A nanobody against the ribonuclease VapC

Our target was VapC from Verrucomicrobiota, a ribonuclease of a family known from bacterial toxin–antitoxin systems. The site was a stretch of helices and loops near its N-terminus, together with a neighbouring helix from the middle of the chain. Every structure and binding effect here was inferred by computation, and none was observed in an experiment.

The target: MILDTCALLWLPSGDPRLTPQARERLAAERTVSFCAISAFEIALKVRDRKLELPLPPARWVRAMVDHYGLTEIPLDAELCAAAAALPPYHRDPADRFIIAAAQRLRLPVVTVDQRFAAYGVELVH

The starting nanobody: QVQLVESGGGLVQAGGSLRLSCAASGFTGTILIMAWYRQAPGKEREWVAAINVLFDSTRYADSVKGRFTISRDNAKNTVYLQMNSLKPEDTAVYYCNVEERRRSGRLGNYWGQGTQVTVSA

Predicted structure:
């Protein structure tokens, strides 16, 4: 199961937009992952003062990996090319990397964005 | 096994205060988040407040911000909800929720049985 950027942020905050049902589904999972592009998106939002974190972004992401046992899905050239090649149903560059990762790994995505379903990706929300 | 036991509910007049407690036991791993939810008759369960153990940070629903305070006792694995300036709208069953990273590396999510809070006019 792959967290989108919003779900990654909601997990430690207890934000109810990550629903109790989604949290229970995550608890049933053997592996919970996030795409490395989410760290870039978070760092941009902190730089632009659209997001506050209790730690610098790189340290915050490391703390999430360590304490939640998350698996980081790296960006490689093939994933980047696949994200660029996606049909134009969803234009957000960061989300396209997450979609491409979910397709390659055949994993569901924890997201409230229904546009992910247009790519044949299972949604958890 | 894992047990969450809420206490401190009761009947109180509007403007009064109550302090809820949730004692958490039987965890094999690290507690990550402790939270309070509530459910009024005929309504969906709604989030009230949460504390992240890792960052020692708190969040509140807008409806309770400034009146309720979430806190915890590290030594006892206990979370508290101090409820001040209570209103009849706060009448609900209050539930404790705990999120854990188990020793296996998997996440765990647990609920208490609830404690009734009734606020009379």

Residues are numbered sequentially along each chain, without an antibody numbering scheme. A script chose the swaps, and each trial was built on and compared with the best design so far, which we'll call the template.

1. We began with I33V in CDR1, where the isoleucine rested against the target's P12. With I33V in place, the binder appeared to match the template in predicted binding. Valine reached the same proline, so the missing methyl group probably contributed little. We stayed with isoleucine.

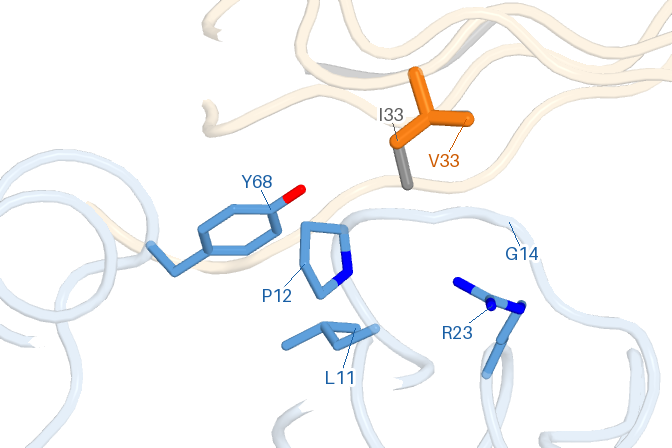
I33V near target L11, P12, G14, R23 and Y68, with the old side chain in gray, the new one in orange and target residues in blue. Throughout, dashed lines are the polar contacts of just the one model drawn; only those that persist from model to model count as bonds in the text.

2. Next came A50L/F55N/G105A. In CDR2, A50 grazed target S13 and G14, while F55 lay against target P12, P54, L55, W60 and A63; in CDR3, G105 just brushed target Y68. The combination was expected to lower affinity, and we set it aside. No reliable bound arrangement emerged. Putting a polar amide on that hydrophobic patch was a plausible cost, but any of the swaps could have contributed.

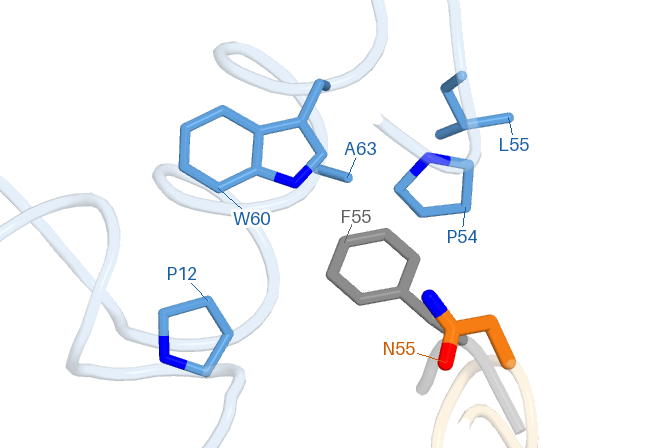
F55N, with the variant laid onto the earlier design's pose, beside target P12, P54, L55, W60 and A63.

3. R101A shortened a CDR3 arginine that hydrogen-bonded to the backbone of target D66 and leaned on Y68. The swap appeared detrimental to modelled binding and was dropped. The binder could not be placed with confidence, though we can infer a reason: alanine has neither a side-chain hydrogen-bond donor nor much surface to offer a tyrosine ring.

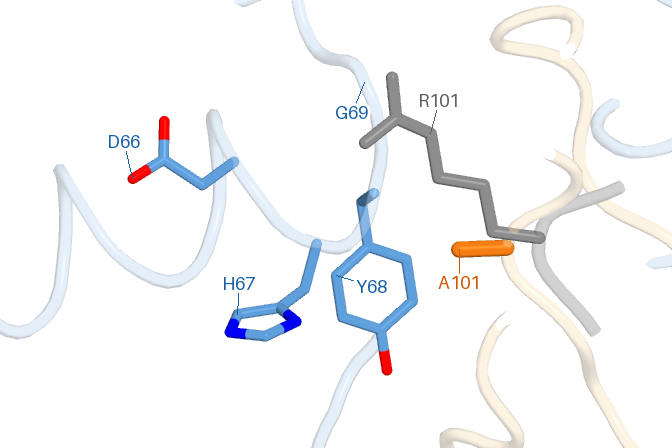
R101A beside target D66, H67, Y68 and G69.

4. E99F/R101N/G108M changed CDR3 alone. E99 had a salt bridge to target R23, R101 had the contacts we just saw, and G108 skimmed target A27. The variant was predicted to bind on par with the template, which stayed. F99 traded the salt bridge for packing on target L11 and Y68, N101 bonded to the target's H67 backbone and still met Y68, and M108 remained peripheral. Perhaps a smaller polar residue could do the arginine's job, though gains and losses across the interface may simply have cancelled.

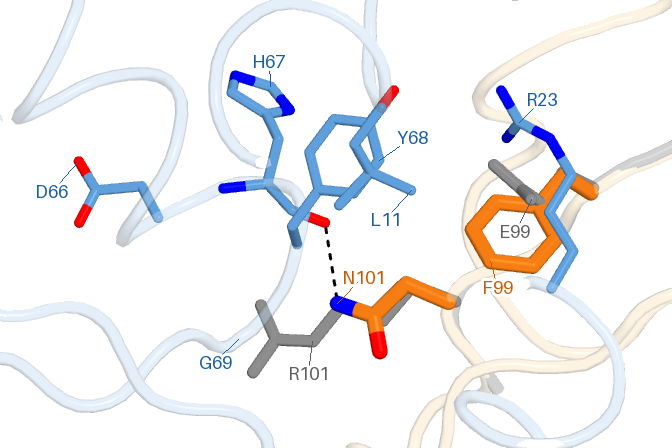
R101N and E99F among target L11, R23, D66, H67, Y68 and G69.

5. N109D altered a CDR3 asparagine in only glancing contact with target R23, E24 and A27. When the variant was compared with the template, its predicted binding was judged worse, so asparagine stayed. There was no dependable complex to inspect. Aspartate has much the same shape but adds a negative charge, which may have been unwelcome so near the target's E24.

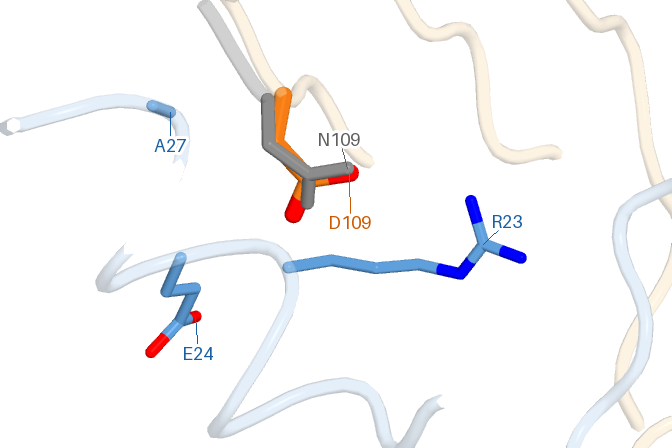
N109D near target R23, E24 and A27.

6. F55I took us back to the CDR2 phenylalanine on the target patch of P12, P54, L55, W60 and A63. In the presence of F55I, computed binding appeared diminished, and the template stood. The binder's position became uncertain. Since isoleucine is also hydrophobic, this patch probably wanted something more, such as the reach and flat face of a ring.

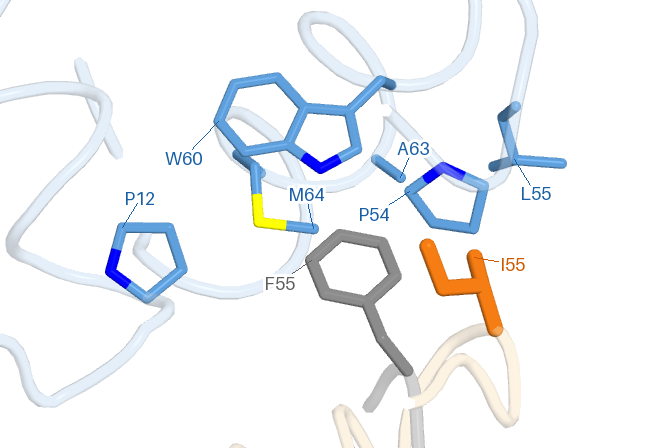
F55I facing target P12, P54, L55, W60, A63 and M64.

7. A50Y put a large aromatic residue where the CDR2 alanine had hardly reached target S13 and G14. With A50Y in place, the binder was predicted to underperform the template, and we kept alanine. No convincing bound structure was found. The gap between this position and the target's loop was probably too narrow for a ring.

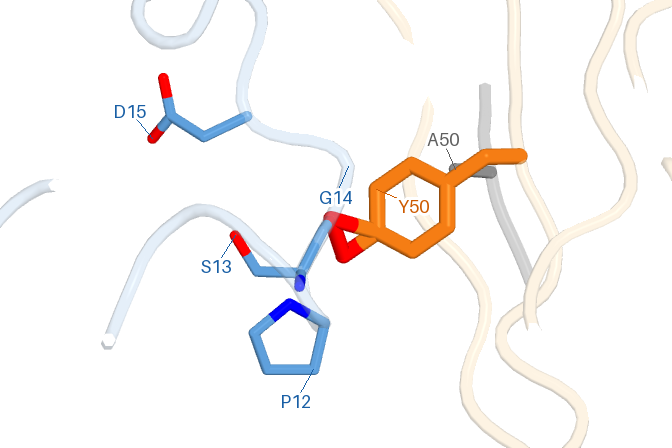
A50Y beside target P12, S13, G14 and D15.

8. F55W enlarged the ring that sat on target P12, P54, L55, W60 and A63. This swap was expected to raise affinity, and it became the template. Tryptophan kept those partners except A63, while the binder's A50 settled against target G14. The contacts alone did not explain the gain, but a broader aromatic face may have covered the hydrophobic patch more fully.

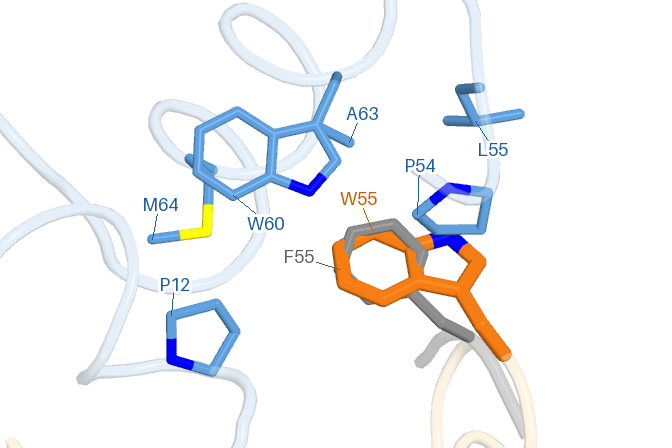
F55W facing target P12, P54, L55, W60, A63 and M64.

9. Then we had I33D/W55E/R59L. I33 now touched target P12 and G14, W55 covered the hydrophobic patch, and R59 in CDR2 packed on target S13 and formed a salt bridge with D15, close to the like-charged R17. The set appeared severely detrimental to predicted binding and was discarded. It gave no trustworthy complex. Two nonpolar side chains had become acids, which are costly to bury, and a salt-bridge partner was gone, but we could not divide the blame.

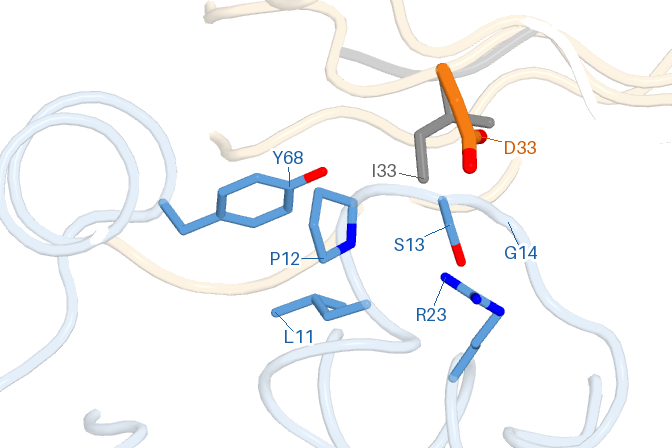
I33D, with the variant laid onto the earlier design's pose, near target L11, P12, S13, G14, R23 and Y68.

10. I33W replaced the CDR1 isoleucine lying against target P12 and G14. The variant was predicted to bind more weakly than the template and went no further. Yet tryptophan kept both contacts, reached target R23 and hydrogen-bonded to the backbone of target L11. So the contacts did not account for the loss; perhaps fitting such a bulky ring strained its surroundings.

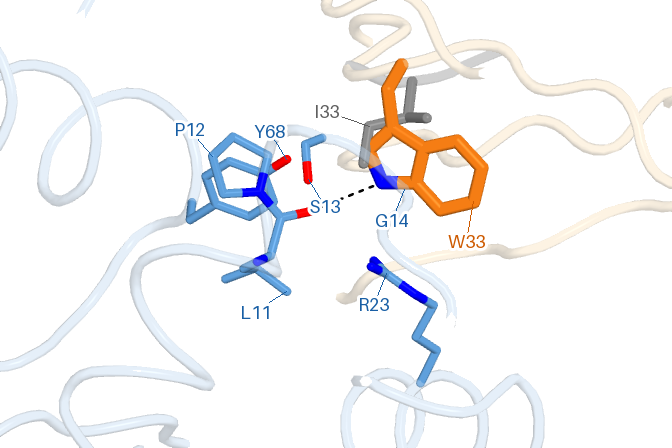
I33W among target L11, P12, S13, G14, R23 and Y68.

11. I33L/W55F/E99Q touched all three CDRs. I33 had been on target P12 and G14, W55 on target P12, P54, L55 and W60, and E99 paired with target R23. Set against the template, the variant's predicted binding was judged far better, and we carried all three swaps forward. L33 packed on target G14, F55 regained A63 but left P12, and Q99 held R23 through a neutral hydrogen bond. Because phenylalanine alone had trailed tryptophan, the gain probably involved I33L, E99Q or both. Leucine may have fitted better, or glutamine may have been cheaper to shield from water, but neither was tested alone.

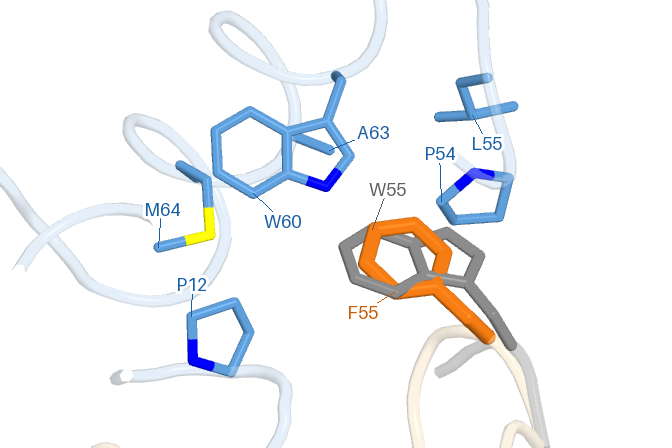
W55F facing target P12, P54, L55, W60, A63 and M64.

12. V53L changed a CDR2 residue with no lasting contact to the target. In the presence of V53L, modelled binding appeared unaffected, and valine stayed. Leucine found no partner either, which probably explains the tolerance. Elsewhere, the binder's N52 gained a hydrogen bond to target Y68, and its R101 slipped off target G69.

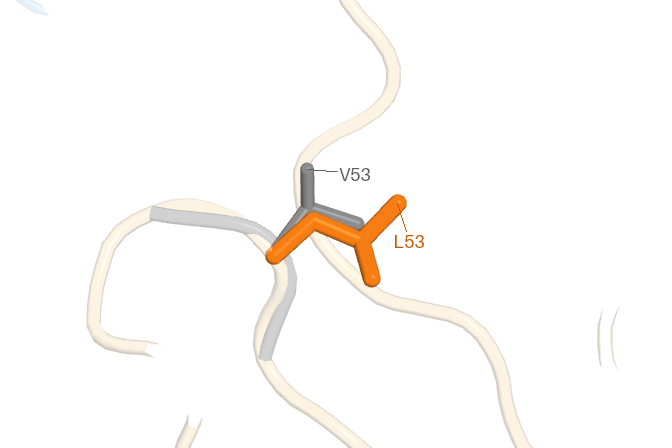
V53L, with no target residue close enough to be drawn.

13. L33A trimmed the CDR1 leucine that rested on target G14. With L33A in place, the binder's predicted binding fell far below the template's, so we kept leucine. Alanine no longer held any steady contact, and new contacts from the binder's N52, L54 and F55 evidently did not compensate. Position 33 seemed to need enough bulk to fill the space against the target's loop.

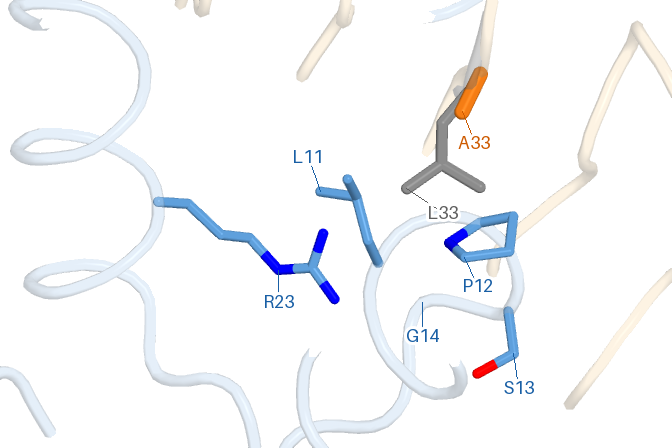
L33A near target L11, P12, S13, G14 and R23.

14. In A50L/R59E/L107R, the old alanine had grazed target S13 and G14, the arginine had met target S13 and formed a salt bridge with D15, and the CDR3 leucine had packed on target Y68. The swaps were expected to lower affinity sharply and were not kept. R107 did reach target A27 and V32 and bonded to the backbone at E29, R30, Y68 and G69. But E59 lost the salt bridge, L50 pressed on target S13, and the binder's framework W47 lost its hydrogen bond to target G14 and its packing on P16. Disruption along that loop may have outweighed the new bonds, though no swap was isolated.

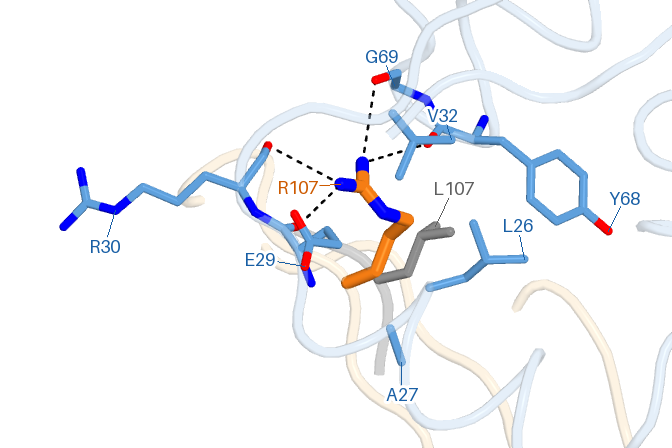
L107R among target L26, A27, E29, R30, V32, Y68 and G69.

15. A50R brought a long, charged side chain to the CDR2 position that just brushed target S13 and G14. It appeared strongly detrimental to computed binding, and the template held. The model offered no settled complex. Together with tyrosine and the leucine-containing variants, this suggested that the light contact of alanine reflected a tight space with little room for growth.

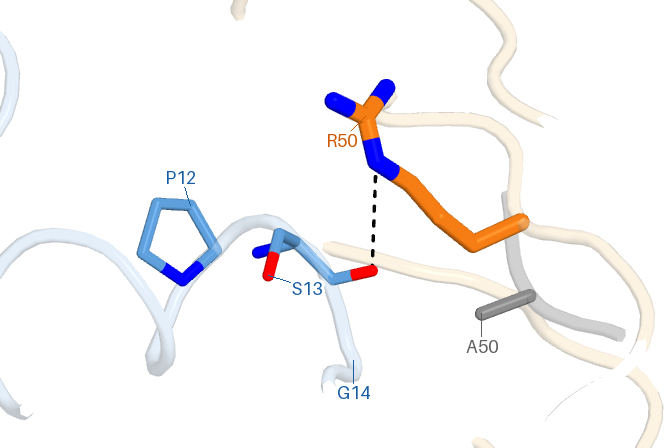
A50R beside target P12, S13 and G14.

16. R102P replaced a CDR3 arginine that only skimmed target A27. The variant was predicted to bind much more weakly than the template, so arginine remained. Proline made no steady contact, but losing so faint a touch hardly explained the drop. It restricts the backbone and removes an amide hydrogen, so it may have disturbed the shape of CDR3.

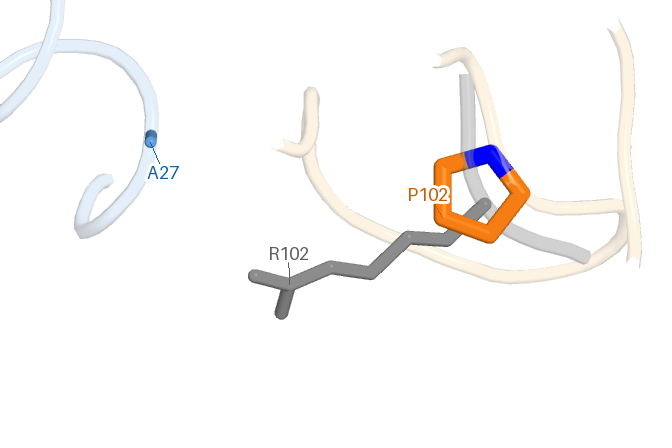
R102P near target A27.

17. F55P changed the CDR2 phenylalanine then resting on target P54, L55, W60 and A63. Compared with the template, its predicted binding was judged far worse, and we left it behind. The binder could not be reliably positioned. Proline gave up the aromatic surface, as isoleucine had, and may also have bent the loop.

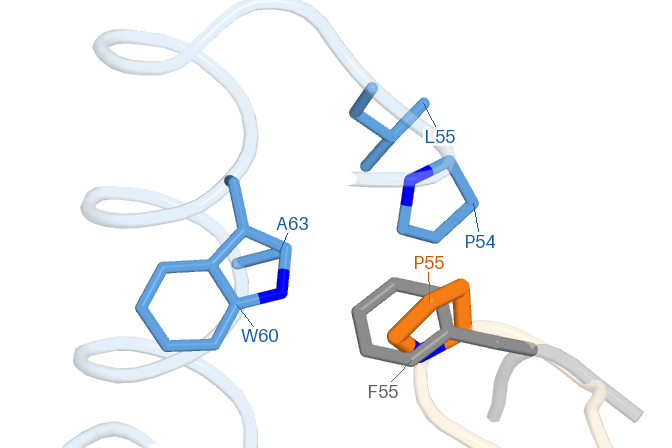
F55P facing target P54, L55, W60 and A63.

18. N52S shortened a CDR2 asparagine that packed on target P12 and hydrogen-bonded to its backbone. In the presence of N52S, modelled binding appeared enhanced, and this became the template. Serine kept the hydrogen bond with less bulk. The binder's A50 now met target G14, its L54 met Y68, and its F55 returned to P12 while leaving target L55. The smaller residue may have let CDR2 sit closer.

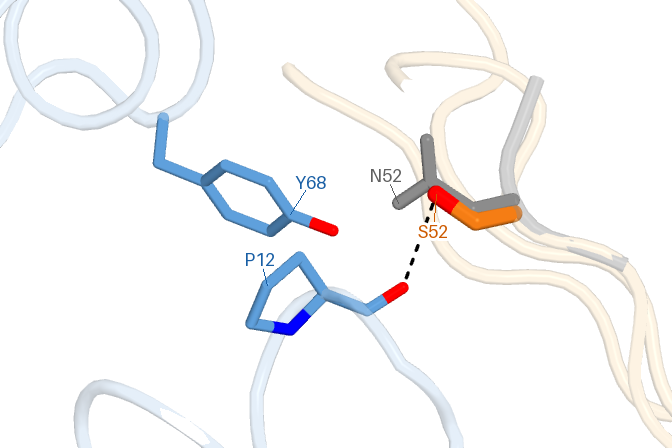
N52S near target P12 and Y68.

That last template was the best design overall. It differed from the start by I33L/N52S/E99Q, and it was predicted to bind far better, with a confidently modelled interface.

The final nanobody: QVQLVESGGGLVQAGGSLRLSCAASGFTGTILLMAWYRQAPGKEREWVAAISVLFDSTRYADSVKGRFTISRDNAKNTVYLQMNSLKPEDTAVYYCNVQERRRSGRLGNYWGQGTQVTVSA

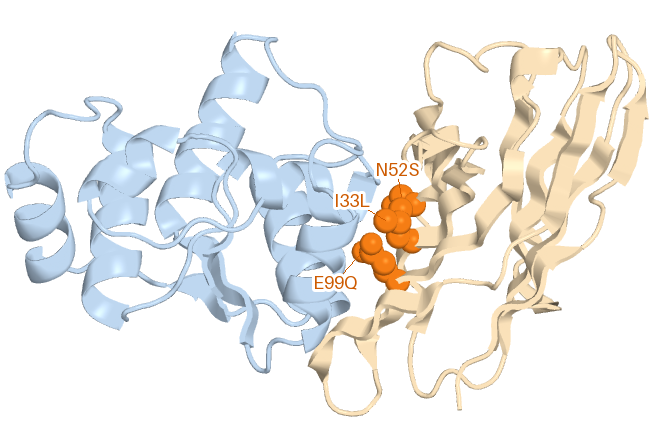
The whole final complex, with the target in pale blue, the binder in pale orange and the side chains that differ from the start as orange spheres.

So what did this target want? The predictions favored an aromatic ring at binder position 55, on the patch around target P54 and W60. Against target P12 to G14, they favored a medium aliphatic residue at binder position 33, alanine at 50 and a small hydrogen-bonding residue at 52. In CDR3, they favored a polar side chain at 101 that could reach the target backbone near D66 and H67 and lean on Y68. The best design also paired its Q99 with target R23, R59 with D15 and N109 with E24, while its L32, L54 and L107 gathered around target Y68, although most of these were never tested singly.

The predictions argued against bulk at binder position 50, alanine or tryptophan at 33, a non-aromatic residue at 55, alanine at 101, proline at 102 and an acid at 109. Throughout, a close fit seemed to matter more than extra contacts.